The starting design is a nanobody that sits against a mostly helical patch of its target, a Peptidase M15A C-terminal domain-containing protein from Synergistaceae. All structures and binding outcomes here are computed predictions, and none comes from an assay.

Target sequence: MADLRRFKCRCCGECRMDPRYLKLFDALEDRWGPLRVTSGYRCQRHNRAVGGVAHSLHTKGLAADVACVKARQPELGEMAKALGFNQVVLYPMRGFVHLGVKT

Starting nanobody: QVQLQESGGGLVQPGGSLRLSCAASGRTSSRSIMSWFRQAPGKEREFVAVADSRKKTTFYADSVQGRFTVSRDDAKNTVYLQMNSLKPEDTAVYYCAILGLGGYVPFYIYWGQGTQVTVSA

Predicted starting complex, target first:
């Protein structure tokens, strides 16, 4: 439970993360080192408030955004893809990487 | 450097089985992550399965969950993909990948040449 708190929705505190996603995220952190989650689960209300699309993986507990400096984002992205993340989007000027799993 | 050699592909009827092998040679580690990907004609390469030796865990794409099993023989630096209950949509070139540790971060990926799997009546 303590390791789930960083994935909580910022507006309501719910944390509906998919257990398989969490297993994959743990594998990534095991190889990469600690990751700071900047956005995890989003409830529908919060997702709308931040301009998220209606089918955002964040609303399904299948995505998280993690802080990552521009210079390291390509490396993190490639490692994530090789582990099974299939929606990986780099935001070099905003300092984070989106790590998602589409089903 | 690391070299990967896939084998075990072929033609099989729907419902059949195949076992793929991928042998790694060169500078490898029991801590390396070995994964399977596949690419059907005209489609992007997609993740299939991963064997993470450090966590002793496996992960599968939803499309193959329950039908495919990945395993690893660290002594032989070889990863296997047991593919059961094969469907025509499993037809693809299957690639092995290894996530190597270059002594520290930065990280790198090595890819095999691929092995063709065809599922056809």
């Amino acid at each position: 439970m303590a390791d789930l708190r960083r994935f909580k929705c910022r507006c309501c505190g719910e944390c509906r993360m998919d257990p398989r996603y969490l297993k994959l995220f743990d594998a990534l952190e095991d190889r990469w080192g600690p990751l700071r989650v900047t956005s995890g689960y989003r409830c529908q209300r919060h997702n709308r408030a931040v301009g998220g699309v209606a089918h955002s993986l964040h609303t399904k507990g299948l995505a998280a955004d993690v802080a990552c400096v521009k210079a390291r984002q390509p490396e993190l992205g490639e490692m994530a893809k090789a582990l099974g993340f299939n929606q990986v989007v780099l935001y070099p000027m905003r300092g984070f990487v989106h790590l998602g799993v589409k089903t | 450097q690391v070299q990967l050699q896939e084998s075990g592909g072929g033609l099989v009827q729907p419902g059949g089985s195949l076992r793929l092998s991928c042998a790694a040679s060169g500078r490898t580690s029991s801590r390396s992550i070995m994964s399977w990907f596949r690419q059907a004609p005209g489609k992007e390469r997609e993740f299939v399965a991963v064997a993470d030796s450090r966590k002793k865990t496996t992960f599968y794409a939803d499309s193959v969950q329950g039908r495919f099993t990945v395993s690893r023989d660290d002594a032989k630096n070889t990863v296997y993909l047991q593919m059961n209950s094969l469907k025509p949509e499993d037809t693809a070139v299957y690639y092995c990948a290894i996530l190597g540790l270059g002594g520290y971060v930065p990280f790198y990926i090595y890819w095999g040449q691929g092995t063709q799997v065809t599922v056809s009546a």

Residues are numbered sequentially along each chain, not by an antibody scheme. The binder's Ile33, Phe37, Phe47, Val50, Leu99, Phe107 and Ile109 cover a hydrophobic stretch around target Met79, Ala82 and Leu83. In CDR2, Asp52, Arg54 and Lys55 form salt bridges with target Arg31, Asp30 and Asp26, respectively. Binder Phe59 rests on target Arg20 and Leu24, and framework Asp62 pairs with that same Arg20.

## Step 1: positions 33 and 53

With serine in place of Ile33 and asparagine in place of Ser53, predicted binding is reduced. In the parent, meaning the best design so far, Ile33 of CDR1 lies against target Arg31 and Leu83, while Ser53 only grazes that arginine. The variant has no reliable pose. Loss of hydrophobic bulk at 33 is a plausible cause, but the replacements cannot be separated.

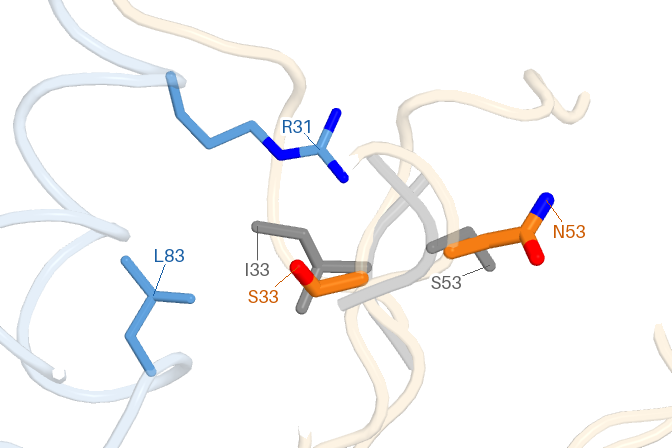
Serine at 33 and asparagine at 53, laid onto the parent's pose near target Arg31 and Leu83, with old side chains gray, new ones orange and target residues blue. Only one of the repeated predictions is pictured each time, with dashes for its possible hydrogen bonds; the text follows the consensus of the predictions, so the two can differ.

## Step 2: positions 58 and 59

Aspartate in place of Thr58 and methionine in place of Phe59 leave predicted binding about unchanged, so the parent stays. Position 58 makes no steady contact either way. Methionine keeps target Leu24 and exchanges Arg20 for Lys23, suggesting that a flexible hydrophobic chain can stand in for the ring. Binder Lys55 loses its bridge to target Asp26 without an evident net cost.

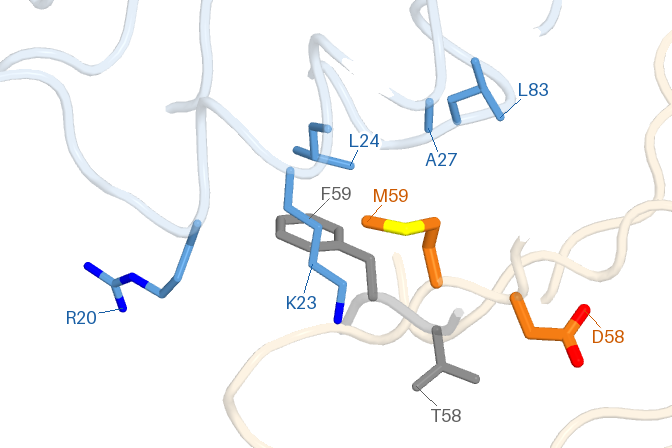
Methionine at 59 and aspartate at 58, with target Arg20, Lys23 and Leu24.

## Step 3: positions 59 and 109

Leucine in place of Phe59 and tyrosine in place of Ile109 make a poorer predicted binder. The parent's Phe59 contacts target Arg20 and Leu24, and its Ile109, in CDR3, contacts target Glu78 and Ala82. The variant cannot be placed with confidence, so either lost packing at 59 or crowding at 109 could be responsible.

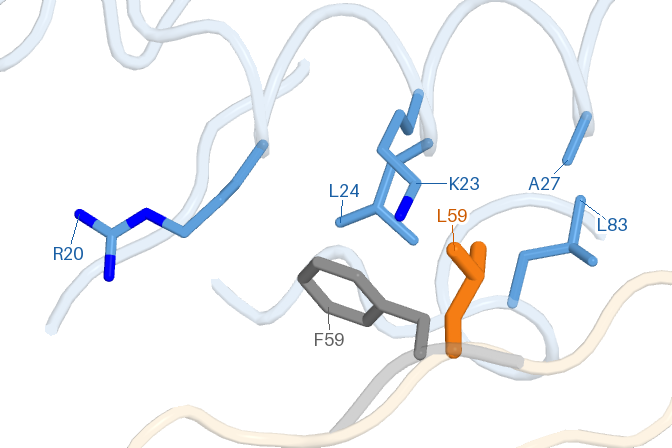
Leucine at 59, with target Arg20, Lys23 and Leu24.

## Step 4: positions 32 and 33

Tyrosine in place of Ser32, together with glutamate in place of Ile33, reduces predicted binding. Binder Ser32 only brushes target Arg31, whereas Ile33 lies on both it and target Leu83. No dependable pose emerges. Although glutamate might complement an arginine, burying its charge beside leucine would probably be costly; the bulky tyrosine may also contribute.

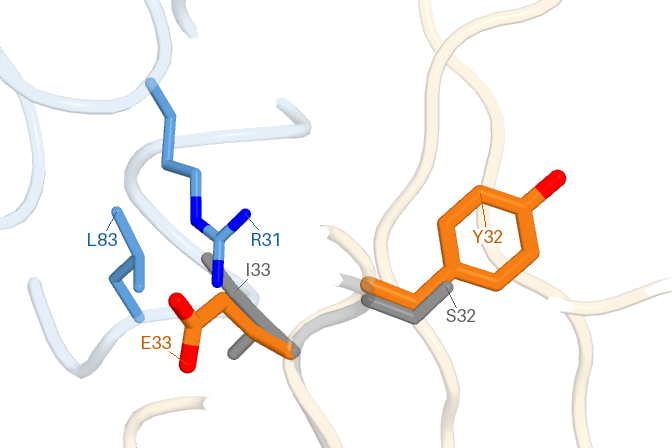
Glutamate at 33 and tyrosine at 32, laid onto the parent's pose near target Arg31 and Leu83.

## Step 5: position 106

With valine in place of Pro106, the design is a poorer predicted binder. This CDR3 proline has no steady target contact, and the variant's placement is uncertain, so contacts do not explain the result. An effect on loop shape is possible.

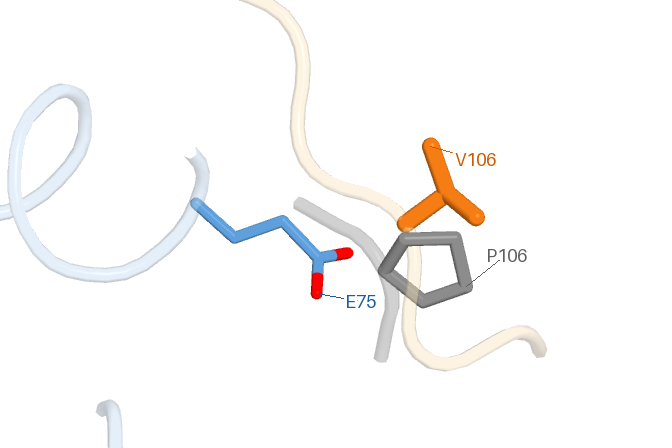
Valine at 106, with target Glu75.

## Step 6: positions 59 and 105

Tryptophan in place of Phe59 and glutamate in place of Val105 leave predicted binding much the same, and neither is kept. Tryptophan retains target Leu24 but not Arg20. Glutamate gives up valine's faint contact with target Arg72 and Glu75. Position 59 appears to have room for a larger hydrophobic group.

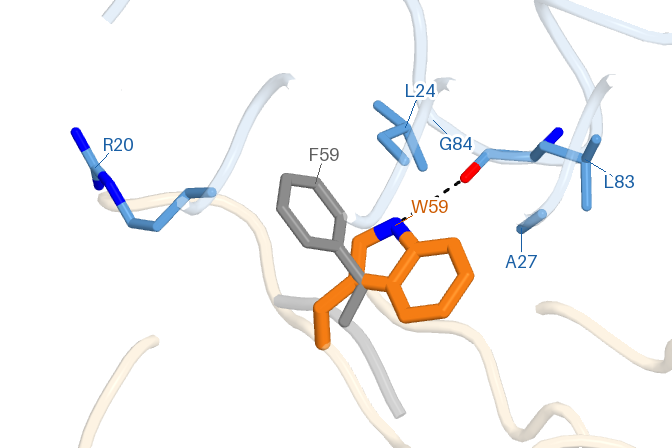
Tryptophan at 59, with target Arg20, Leu24 and Ala27.

## Step 7: positions 33 and 54

Threonine goes in place of both Ile33 and Arg54, and predicted binding is reduced. The parent's Arg54 forms a salt bridge and a backbone hydrogen bond with target Asp30, though it also lies against the like-charged target Arg31. The variant finds no convincing pose. Short threonines may fail to reach Asp30 from 54, or to cover target Leu83 from 33.

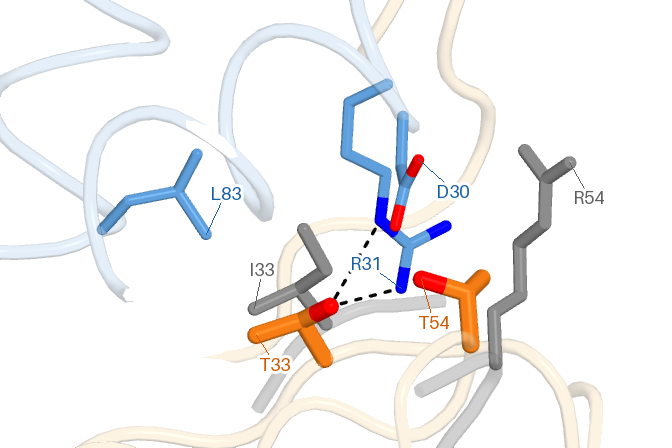
Threonines at 33 and 54, with target Asp30, Arg31 and Leu83.

## Step 8: positions 35 and 99

Tyrosine in place of both Ser35 and Leu99 gives a poorer predicted binder. Binder Ser35 hydrogen-bonds to the backbone of target Ala82, and Leu99 rests on target Met79 and Ala82. The new contacts cannot be reliably modelled, but large rings may simply not fit where the chains approach so closely.

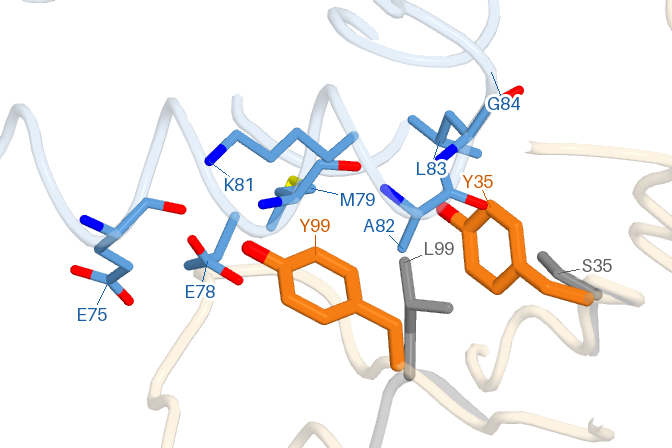
Tyrosines at 35 and 99, laid onto the parent's pose near target Met79, Ala82 and Leu83.

## Step 9: position 31

With aspartate in place of the binder's Arg31, predicted binding is improved, and this variant becomes the parent. Both residues make a backbone hydrogen bond to the target's own Arg31. Reversing the charge probably suits that positive neighbour, although no salt bridge appears here. An unfavorable approach between binder Asp52 and target Asp30 also disappears.

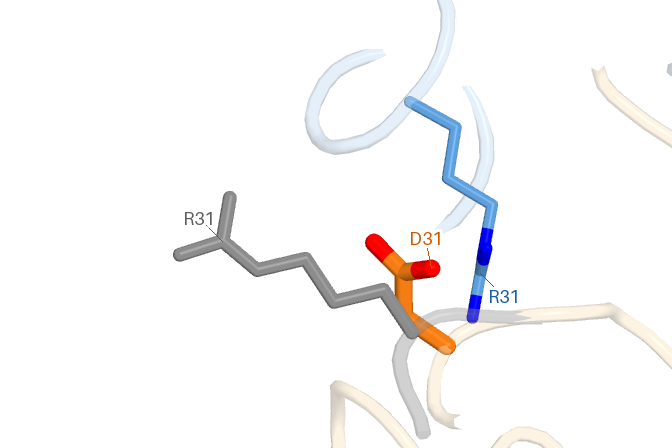
Aspartate at binder position 31, with target Arg31.

## Step 10: positions 107 and 109

Tyrosine in place of Phe107 and methionine in place of Ile109 yield a better predicted binder, and both carry forward. Tyrosine keeps the ring's contacts in the parent, with target Trp32, Glu75 and Met79. At 109, contact moves from target Glu78 to Lys81 and Ala82, perhaps because unbranched methionine adapts more easily to the helix. Binder Asp31 also gains a salt bridge to target Arg31. Neither replacement can be credited alone.

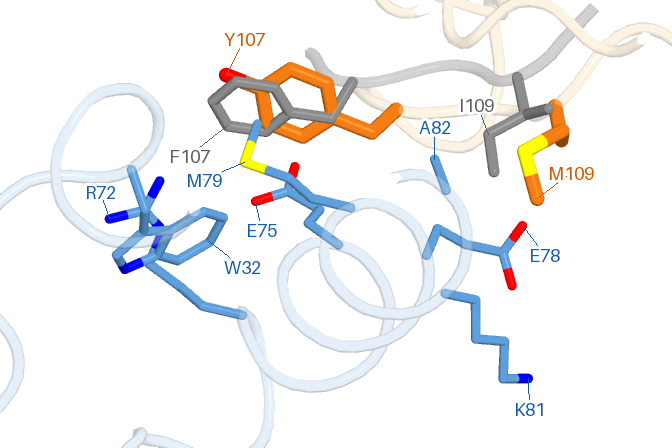
Tyrosine at 107 and methionine at 109, with target Trp32, Glu75, Met79, Lys81 and Ala82.

## Step 11: positions 54 and 106

Tyrosine in place of Arg54 and arginine in place of Pro106 improve predicted binding, giving a new parent. Tyrosine gives up the salt bridge and hydrogen bond to target Asp30, but lies against target Asp30 and Arg31 without charge repulsion. Nearby, binder Ser53 gains a hydrogen bond to target Arg31, and binder Asp52 reaches target Leu83. Binder Asp31 loses its backbone hydrogen bond, and Lys55 its bridge to target Asp26.

Arg106 has no steady contact, whereas the outgoing parent's proline touches target Glu75. The contacts therefore point toward position 54 as the source of the gain, though the pairing leaves this unproven.

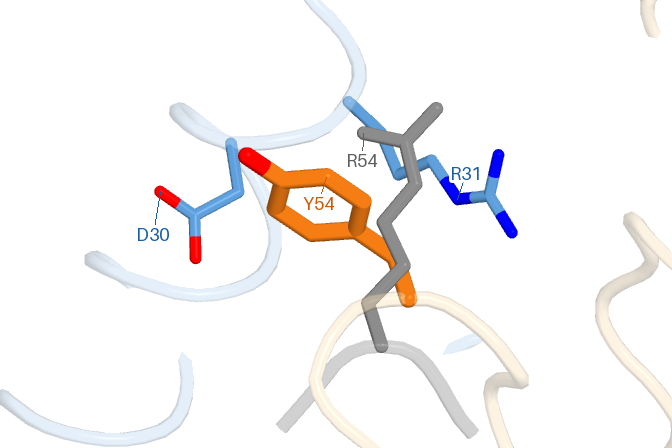
Tyrosine at 54, with target Asp30 and Arg31.

## Step 12: positions 99 and 101

With valine in place of both Leu99 and Leu101, predicted binding is essentially unchanged, and the leucines stay. Leu99 covers target Glu78, Met79 and Ala82, while the shorter valine hardly reaches Ala82. Position 101 is marginal either way. Binder Met109 picks up target Glu78, which may offset the loss.

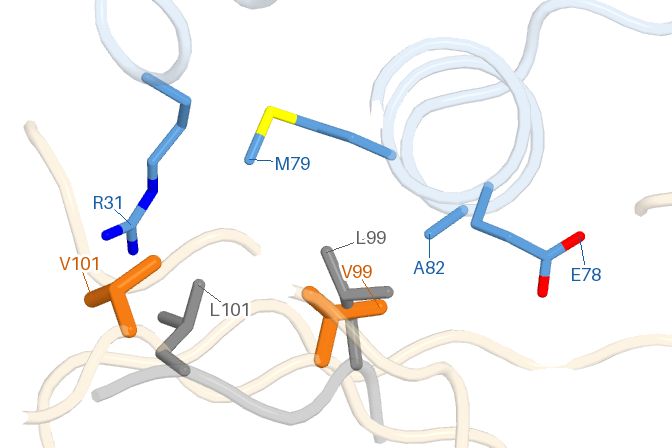
Valines at 99 and 101, with target Arg31, Glu78, Met79 and Ala82.

## Step 13: position 55

Arginine in place of Lys55 reduces predicted binding. Both side chains lie against target Asp30 and form a salt bridge with it, and binder Asp31 even regains its backbone hydrogen bond. The contacts leave this loss unexplained; conserving charge does not guarantee an equivalent prediction.

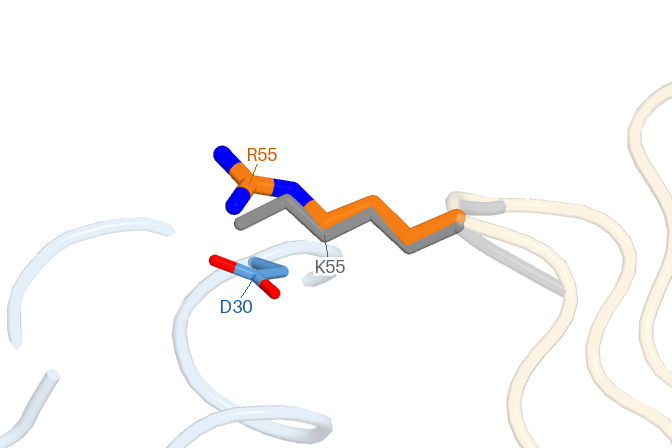
Arginine at 55, with target Asp30.

## Step 14: positions 57 and 109

Arginine in place of Thr57 and glutamine in place of Met109 make a far poorer predicted binder. Threonine only skims target Ala27; arginine settles on it and bridges to target Asp30. However, glutamine loses methionine's contact with target Ala82, and binder Lys55 and Leu99 lose their packing on target Asp30 and Glu78, respectively. Competition for Asp30, polarity at 109, or both may outweigh the added bridge.

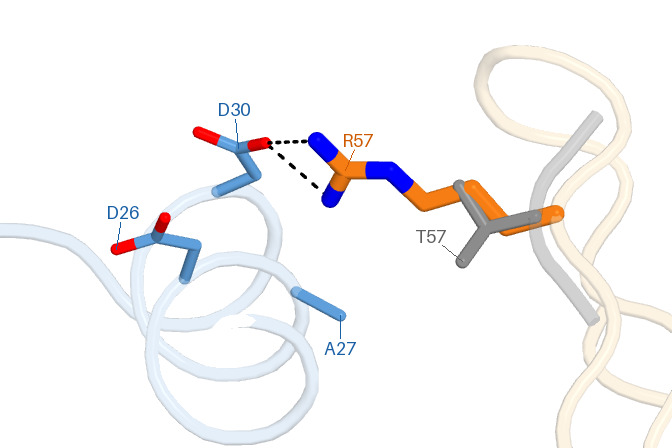
Arginine at 57, with target Asp26, Ala27 and Asp30.

## Step 15: position 53

With valine in place of Ser53, predicted binding is reduced. Serine hydrogen-bonds to target Arg31, while valine, which has no hydroxyl, makes no steady contact. Binder Asp31 also trades its salt bridge for a backbone hydrogen bond, suggesting that serine helps position the target arginine for its other partners.

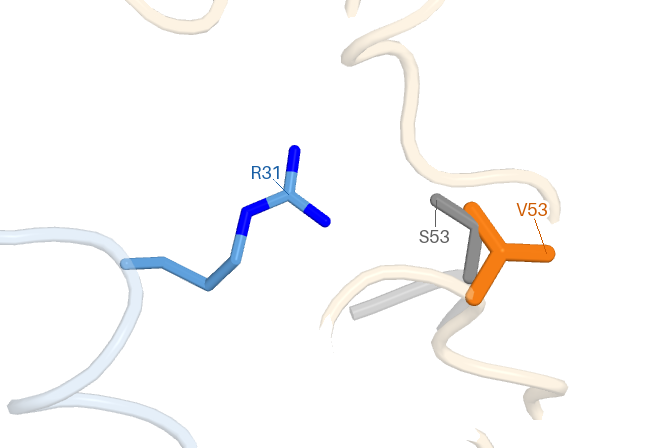
Valine at 53, with target Arg31.

## Step 16: position 54

Isoleucine in place of Tyr54 greatly reduces predicted binding. It keeps contact with target Arg31 but loses Asp30. That arginine also loses its salt bridge to binder Asp31 and its hydrogen bond to binder Ser53, and binder Asp52 leaves target Leu83. Tyrosine's particular shape seems to support the surrounding network.

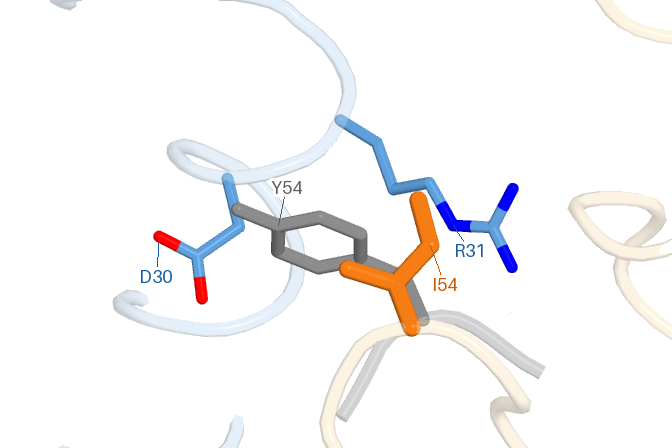
Isoleucine at 54, with target Asp30 and Arg31.

## Step 17: positions 33 and 59

With arginine in place of Ile33 and valine in place of Phe59, the design is a much poorer predicted binder. In this parent, Ile33 contacts target Arg31, Ala82 and Leu83, and Phe59 spans target Lys23, Leu24 and Ala27. No trustworthy pose results. Arginine would bring positive charge beside target Arg31 and valine would cover less surface, so either may contribute.

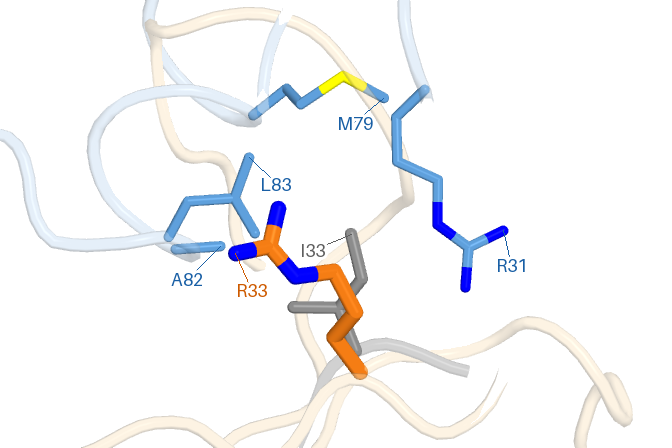
Arginine at 33, laid onto the parent's pose near target Arg31, Ala82 and Leu83.

## Step 18: position 54

Tryptophan in place of Tyr54 sharply reduces predicted binding. Both rings rest on target Asp30 and Arg31, so the contacts offer no explanation. The larger ring or the missing hydroxyl may matter, and aromatic character alone appears insufficient.

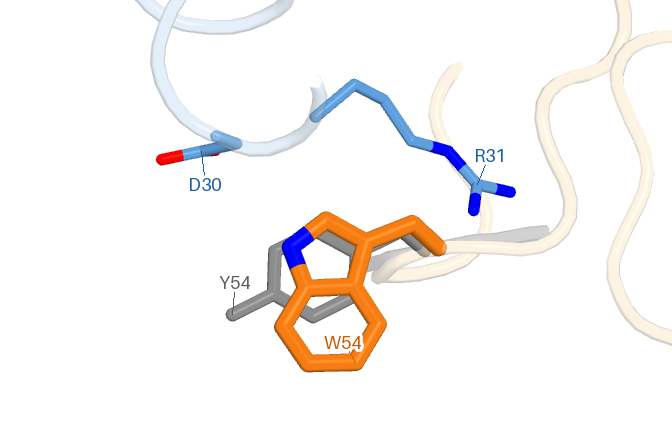
Tryptophan at 54, with target Asp30 and Arg31.

## Step 19: position 55

Asparagine in place of Lys55 gives a far poorer predicted binder. Lysine lies along target Asp30 and pairs with its charge, while the shorter, neutral asparagine scarcely reaches it. Losing that bridge plausibly explains why asparagine fares worse than arginine, even though binder Arg106 gains contact with target Glu75.

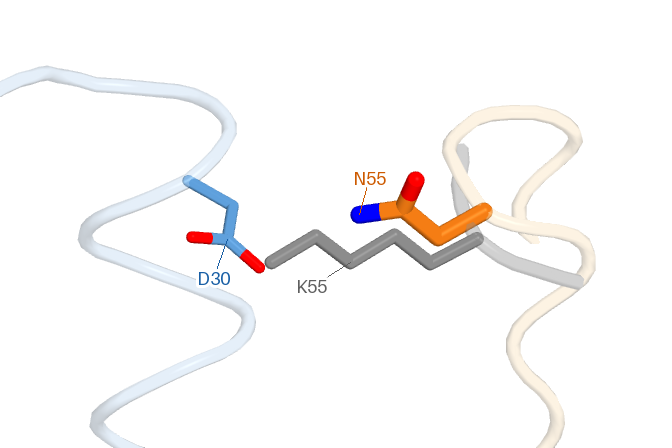
Asparagine at 55, with target Asp30.

## What this target wants

The best design is the parent from step 11, a far better predicted binder than the start. It carries the replacements Asp31, Tyr54, Arg106, Tyr107 and Met109, and its interface is modelled with confidence.

Final nanobody: QVQLQESGGGLVQPGGSLRLSCAASGRTSSDSIMSWFRQAPGKEREFVAVADSYKKTTFYADSVQGRFTVSRDDAKNTVYLQMNSLKPEDTAVYYCAILGLGGYVRYYMYWGQGTQVTVSA

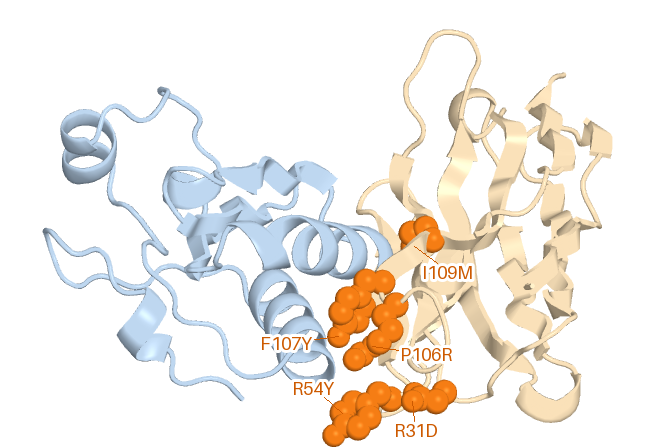
The whole final complex, with the target pale blue, the binder pale orange and side chains that differ from the start as orange spheres.

The predictions favor surrounding target Arg31 with acidic and hydrogen-bonding partners: binder Asp31, Asp52 and Ser53. Beside them, they favor tyrosine at 54 across target Asp30 and Arg31, and lysine at 55 paired with Asp30. Single replacements support the choices at 31, 53, 54 and 55.

Over target Met79, Ala82 and Leu83, the favored design presents largely hydrophobic side chains from Ile33, Phe47, Val50, Leu99, Tyr107 and Met109, with small Ser35 bonding to the target backbone. Position 59 covers target Leu24 with phenylalanine, apparently tolerating methionine or tryptophan, while binder Asp62 pairs with target Arg20. These preferences are less certain, since the positions change only in pairs or not at all.

The predictions argue against arginine at binder position 31, valine at 53, and even close substitutes at 54 and 55. More tentatively, they disfavor polar or charged residues at 33, large rings at 35 and 99 together, and adding a salt bridge at the expense of existing packing.